The target was an antibiotic biosynthesis monooxygenase from Gammaproteobacteria.

Target sequence: MFIVTVVFEIKPEKLQNFMTEMLLQADNSLLLEPDCHQFDVCQETDEPNRVFLYEVYSNEPAFQVHLASEHFATFSAHTHEWINEKTVNTWLRS

Starting minibinder sequence: MEEAERIERLLAKFLRARAKLHGSGTLEEQEEWFEEFQEAFEELMEEMLEAAERAEDEEEYEAIKRRAKKMYKVYERRYERFMRHAREAEEKEQ

Folding the sequences together gives this model.
Amino acid sequence: MFIVTVVFEIKPEKLQNFMTEMLLQADNSLLLEPDCHQFDVCQETDEPNRVFLYEVYSNEPAFQVHLASEHFATFSAHTHEWINEKTVNTWLRS
Amino acid sequence: MEEAERIERLLAKFLRARAKLHGSGTLEEQEEWFEEFQEAFEELMEEMLEAAERAEDEEEYEAIKRRAKKMYKVYERRYERFMRHAREAEEKEQ
């Protein structure tokens, strides 16, 4: 399994809008990508504008399919101005 | 083949109903959209159950089960958000 973690720092005044778009993107990935097995959206307990994603794919090519998807492009276009920082890490599950 | 086509049509209906839950609307409209989402989910899950019952081997059965779990996760996530929103609206009336 190929694991992707993302941490966003979101503009506080855009947090609700971002969460709306993020949850829709998570649902689209689960339903439209056969090789997306898990997509969790979390907020830090004391700093809700810090958003954490835990994503599970069959392999790295499956993650590339996600990045090339129309629903990911739509999410990016709607949200890019609301994001102060985005950190992406990839992992292999042993 | 006909079964797979029905599942894809019902999935598309479910996705459209899911997408409406991001729309602005009156409380009455939001409740109607959520009911539509619930109905679409129920129809989709009935077809998934029938597909699982018709599975020819364990591999096919597990694939259907994994897909159905993803659909259920999407439904559960939106149900929880809808219920939380309803509680918050009730608290503001008090």

All structures and binding outcomes described here were predicted, not measured.

## Step 1

Leu11Asn/Leu27Ile/Lys69Arg scored far below the starting design, and no reliable binding pose emerged. Of these binder residues, only Leu11 had made steady contact, resting against target Leu31. Putting a polar amide beside that hydrophobic side chain was a plausible cause, although it was not tested alone.

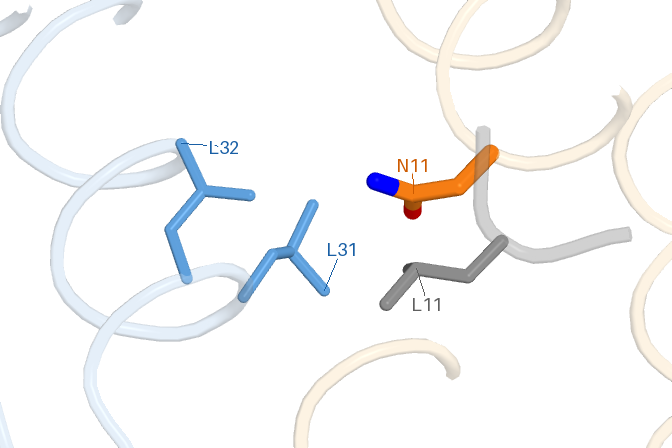
Leu11Asn near target Leu31 and Leu32, with the old side chain gray, the new one orange and target residues blue. Only one of the repeated predictions is pictured each time, with dashes for its possible hydrogen bonds; the discussion ignores those that don't recur across predictions.

## Step 2

With Leu11Lys/Ala19Leu/Arg77Tyr, the design scored far below the start and could not be placed with confidence. Binder Arg77 had formed a salt bridge with target Asp27 and a hydrogen bond to the backbone of target Phe39. Tyrosine lacked the charge for that bridge, while lysine brought a charge to the position facing target Leu31. Either could have contributed.

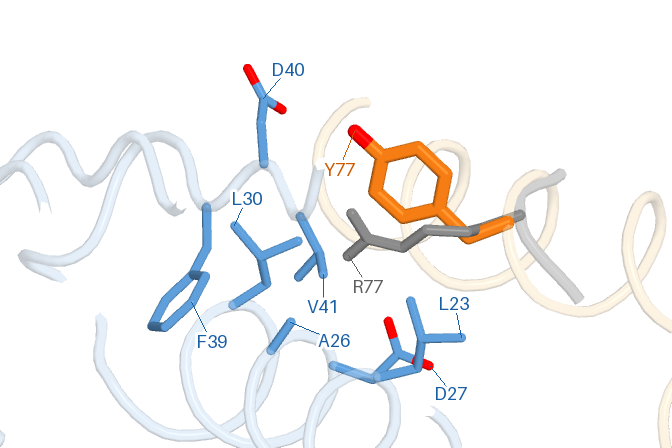
Arg77Tyr superimposed on the earlier pose, near target Leu23, Asp27 and Phe39.

## Step 3

Leu11Asn/Arg18Leu scored below the starting design. Binder Asn11 no longer held target Leu31, and binder Leu15 lost its packing against target Leu31 and Leu32. At position 18, leucine lay against target Asp27 without arginine's salt bridge, although binder Arg78 formed one instead. The loss of hydrophobic packing may have outweighed that compensation.

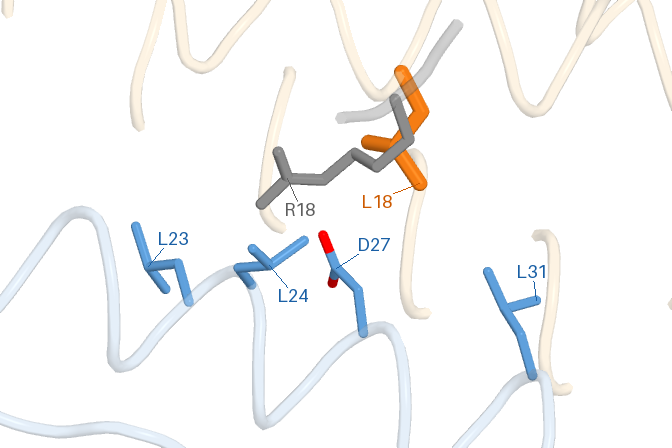
Arg18Leu beside target Leu23, Leu24, Asp27 and Leu31.

## Step 4

The combination Leu11Tyr/Phe14Met/Met71Tyr scored far below the start. All three original side chains had gathered around target Leu31. Afterward, binder Tyr71 still packed there, but Tyr11 hydrogen-bonded to its backbone and Met14 only grazed it. Reshaping this nonpolar cluster apparently cost more than new hydrogen bonds returned.

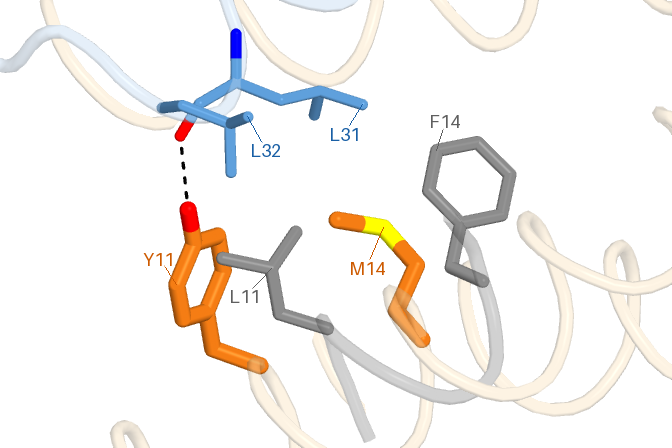
Leu11Tyr/Phe14Met next to target Leu31 and Leu32.

## Step 5

Phe14Met/Lys70Glu scored far below the starting design, leaving no dependable pose. Binder Lys70 had donated hydrogen bonds to the target backbone at Leu30, Glu33 and Cys36, where a helix gives way to a loop. Backbone carbonyls suit lysine's positive amino group and tend to repel glutamate. Replacing binder Phe14, which had packed against target Leu31, may have added to the loss.

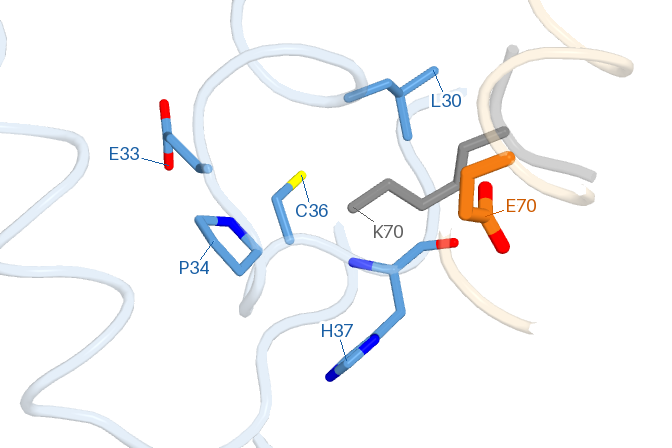
Lys70Glu with target Leu30, Glu33, Pro34, Cys36 and His37.

## Step 6

The pair Leu15Val/Met71Ala scored above the starting design and became the current lead. Binder Val15 kept leucine's contacts with target Leu31 and Leu32, whereas Ala71 only brushed the Leu31 side chain that methionine had packed against. Binder Arg77 gained contact with target Leu23. Smaller side chains may have let the helices settle better, but neither change could be credited separately.

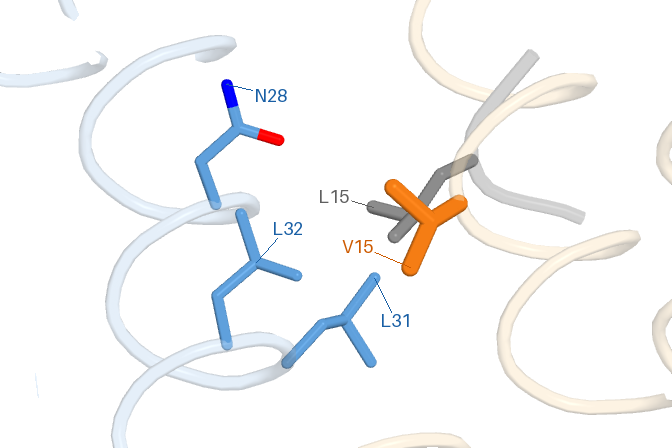
Leu15Val beside target Asn28, Leu31 and Leu32.

## Step 7

Leu27Ile/Arg66Ser scored about level with the current lead and was not retained. Neither binder position made steady contact with the target before or after, consistent with tolerance away from the interface. This also suggested that Leu27Ile had not driven the drop in step 1.

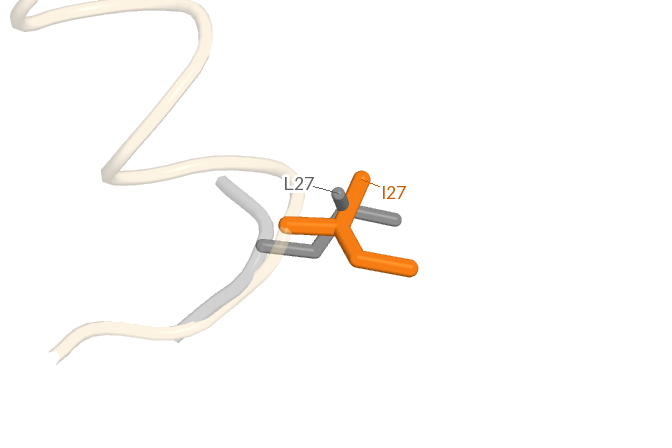
Leu27Ile in the binder, with no target residue near enough to draw.

## Step 8

Val15Leu/Arg18Val/Val74Asn scored far below the current lead. Binder Val74 had packed against target Asp27, Leu30 and Leu31, and asparagine traded this for a hydrogen bond to Asp27. Binder Val18 offered no salt bridge and scarcely reached that aspartate, and the pose shifted. Since the restored Leu15 still covered target Leu31 and Leu32, the other two changes seemed likelier sources of so large a drop.

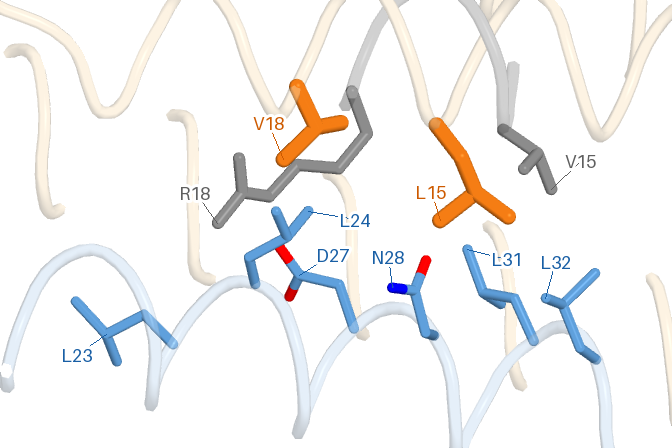
Val15Leu/Arg18Val near target Leu24, Asp27, Leu31 and Leu32.

## Step 9

The variant carrying Lys70Met/Lys73His/Arg77His scored far below the current lead. It adopted a different pose, with binder Met70 against target Leu24, Asn28 and His71, and the new histidines on target Leu32 and Leu31. Methionine's side chain could not reproduce lysine's hydrogen bonds, and the salt bridge from position 77 to target Asp27 was gone. Losing both polar anchors probably released the original arrangement.

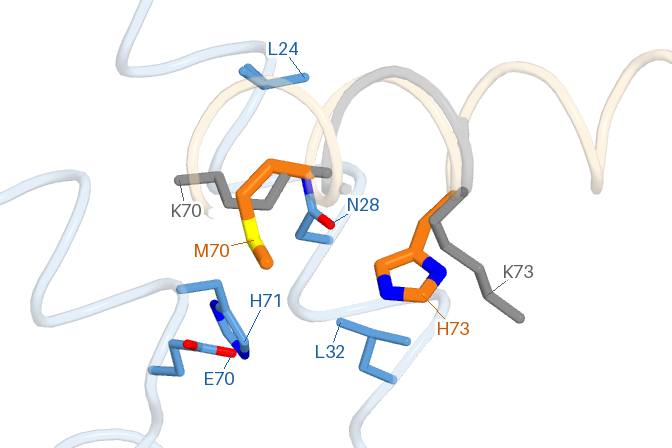
Lys70Met/Lys73His near target Leu24, Asn28, Leu32 and His71, with the old binder overlaid on the new pose.

## Step 10

Val15Thr/Arg18Phe/Lys70Arg scored far below the current lead. Binder Arg70 still bonded to the target loop but lost lysine's hold on target Leu30, and binder Thr15 no longer packed against target Leu31. Phenylalanine at position 18 spread across the target helix, while binder His22 lost target Glu21 and Leu24. The added contacts apparently did not make up for those displaced.

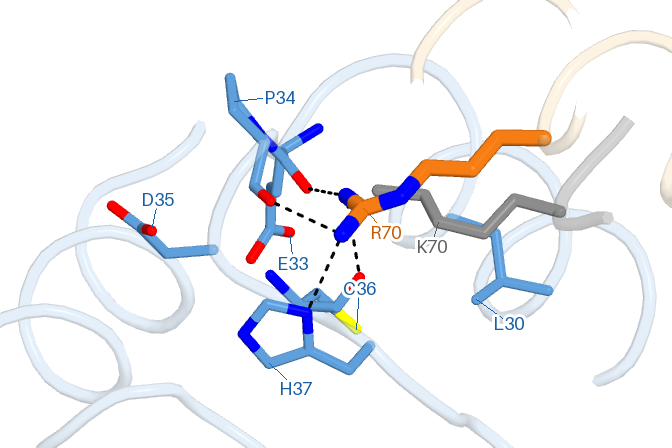
Lys70Arg alongside target Leu30 and the stretch from Glu33 to His37.

## Step 11

After Arg18Leu/Arg81Leu, the design scored below the current lead. Binder Leu18 stayed on target Leu24, and binder Arg78 took over the salt bridge to target Asp27. Position 81 lost both its hydrogen bond to target Thr20 and its packing against target Leu23, perhaps because leucine was too short. The effects of the two changes could not be separated.

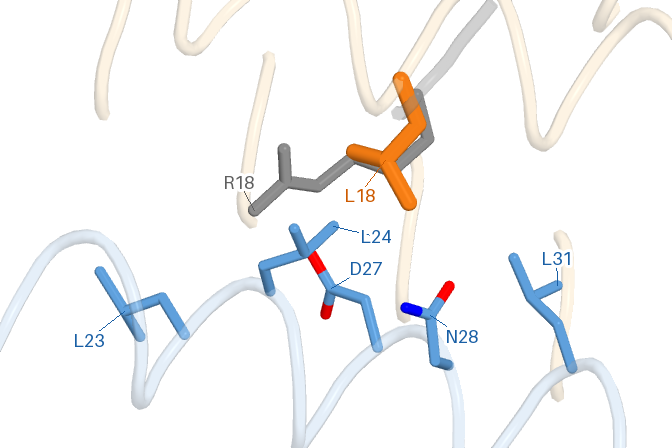
Arg18Leu among target Leu23, Leu24, Asp27, Asn28 and Leu31.

## Step 12

Leu11Ile/Val15Asn/Lys73Gln scored far below the current lead. Where valine had covered target Leu31 and Leu32, binder Asn15 only skimmed Leu31, and binder Ile11 made no steady contact. Glutamine at position 73 gained packing against target Leu30. Poorer hydrophobic coverage of the two adjacent target leucines was a likely explanation, as in step 3.

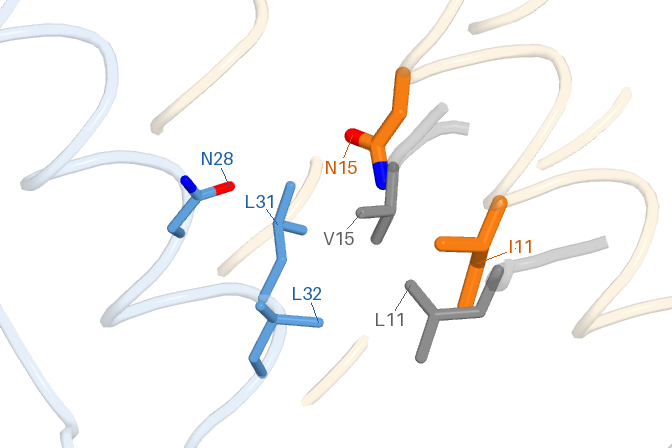
Leu11Ile/Val15Asn near target Asn28, Leu31 and Leu32.

## Step 13

The pair Arg18Trp/Val74Arg scored far below the current lead and yielded no trustworthy pose. Binder Val74 had occupied a compact site against target Asp27, Leu30 and Leu31, where a long, charged arginine probably fitted poorly. Tryptophan also added bulk at position 18 and removed a salt bridge to target Asp27.

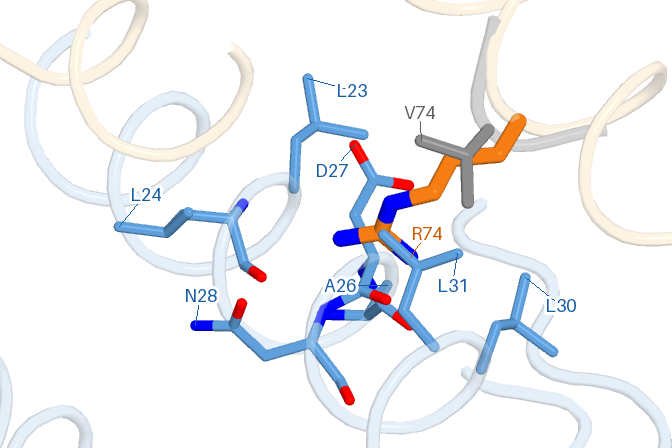
Val74Arg superimposed on the earlier pose, near target Asp27, Leu30 and Leu31.

## Step 14

Lys73Arg/Val74Ile scored far below the current lead. Binder Ile74 kept valine's partners, and Arg73 had no steady contact where lysine had only a marginal one. However, the pose shifted, moving binder Val15 from target Leu31 and Leu32 to Leu24 and Asp27. Even one extra carbon at position 74 may have disturbed the fit, though this was not tested alone.

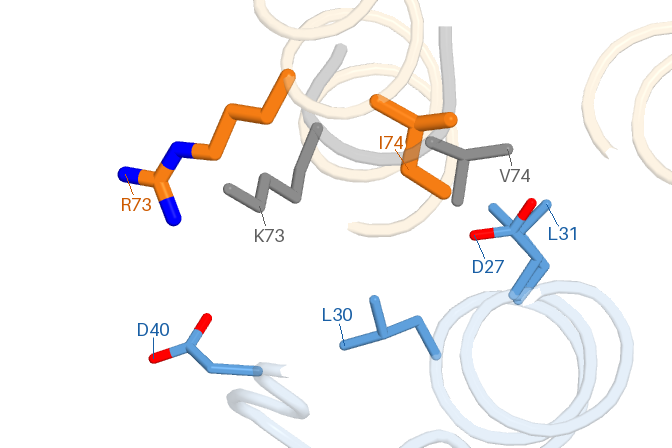
Lys73Arg/Val74Ile with target Asp27, Leu30, Leu31 and Asp40.

## Step 15

With Arg18Tyr/Ala71Leu/Val74Ala, the binder scored far below the current lead, and its placement was uncertain. The changes removed a charge facing target Asp27, restored bulk beside target Leu31 and shortened the side chain lying against both. With no reliable new contacts to examine, the cause remained unresolved.

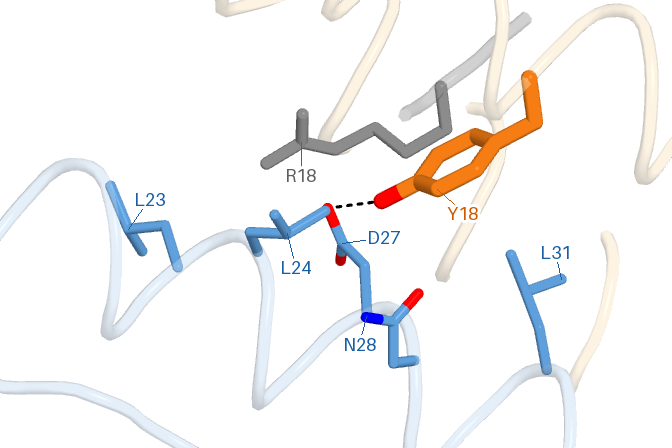
Arg18Tyr near target Leu24, Asp27, Asn28 and Leu31.

## Step 16

Ala19Trp/Lys70Glu/Arg77Asn scored far below the current lead. The binder took a different pose, with Trp19 on target Leu23, Asn77 on target Leu31 and Glu70 just reaching target Leu24 and Asn28. As in step 9, replacing both Lys70 and Arg77 removed their bonds to the target backbone, suggesting that these residues oriented the binder.

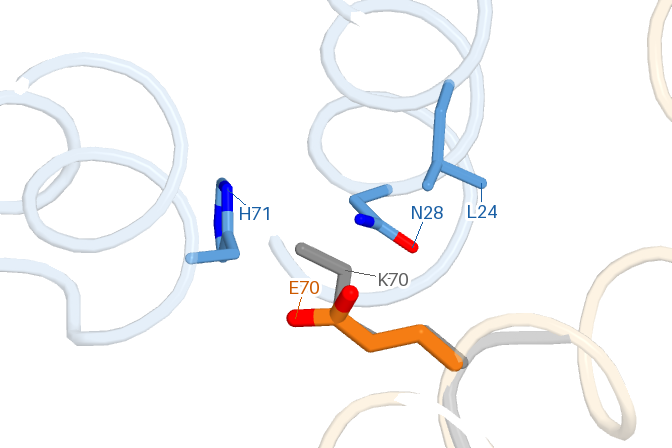
Lys70Glu near target Leu24, Asn28 and His71, with the old binder overlaid on the new pose.

## Step 17

Arg18Leu/Leu44Tyr/Arg78Gln scored above the current lead and replaced it. Binder Leu18 packed against target Leu24 and Asp27 without the former salt bridge, while Gln78 hydrogen-bonded to that aspartate from a previously unengaged position. Binder His22 exchanged target Glu21 for Leu23 and the Thr20 backbone. Position 44 stayed off the interface.

Arg18Leu had also appeared in the lower-scoring steps 3 and 11, so its value seemed to depend on the accompanying changes. Here, leucine may have supplied the packing while glutamine satisfied the carboxylate.

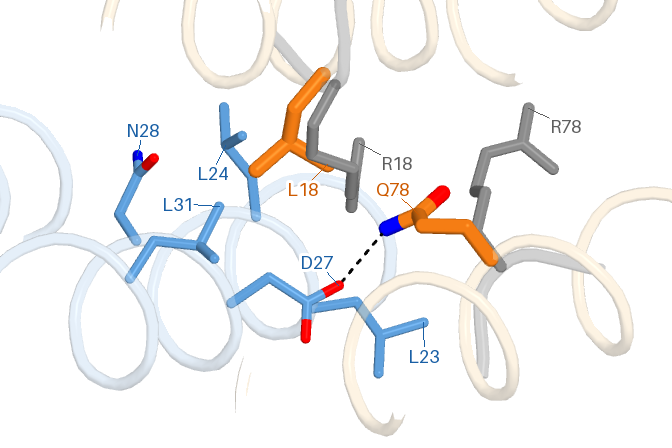
Arg18Leu/Arg78Gln beside target Leu23, Leu24 and Asp27.

## Step 18

The combination Leu11Ile/Val74Thr/Arg77Pro scored far below the current lead. Binder Pro77 lost arginine's contacts with target Leu23, Asp27 and Phe39, and may also have distorted its own helix. Binder Thr74 no longer reached target Leu30, whereas Ile11 remained against target Leu31, so positions 74 and 77 were the likelier causes.

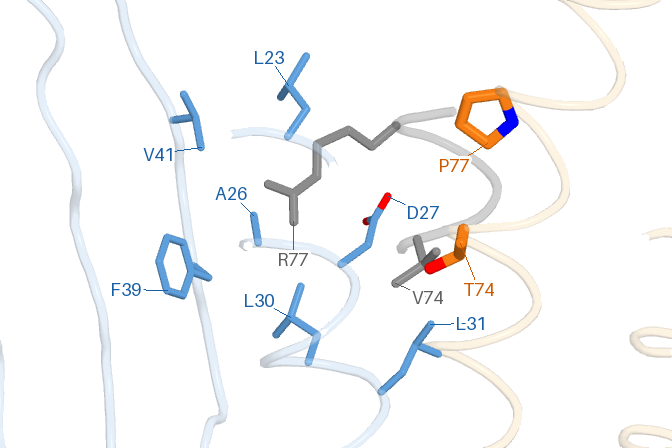
Val74Thr/Arg77Pro near target Leu23, Asp27, Leu30, Leu31 and Phe39.

## Final design and target preferences

The best design came from step 17. It carried Leu15Val/Arg18Leu/Leu44Tyr/Met71Ala/Arg78Gln, scored far above the start and had a confidently predicted interface.

Final sequence: MEEAERIERLLAKFVRALAKLHGSGTLEEQEEWFEEFQEAFEEYMEEMLEAAERAEDEEEYEAIKRRAKKAYKVYERQYERFMRHAREAEEKEQ

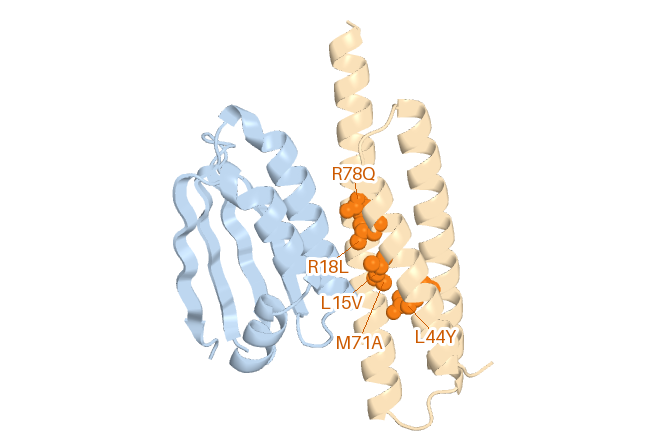
The final complex, with the target pale blue, the binder pale orange and side chains that differ from the start as orange spheres.

The predictions favored nonpolar coverage of the target's leucine-rich helix. Binder Leu11, Phe14, Val15 and Val74 surrounded target Leu31, with a small alanine nearby at position 71, while binder Leu18 and His22 extended the coverage toward target Leu24, Leu23 and Thr20. They also favored well-placed hydrogen-bond donors: binder Lys70 for the target backbone at Leu30, Glu33 and Cys36, binder Arg77 for target Asp27 and the Phe39 backbone, and binder Gln78 as a neutral partner for that same aspartate.

Because changes were always made in groups, the features to avoid were inferred from combinations. The predictions disfavored polar residues at binder positions 11 and 15, aromatic residues or valine at 18, and every variant that replaced Phe14, Lys70, Val74 or Arg77, even with a chemically similar side chain.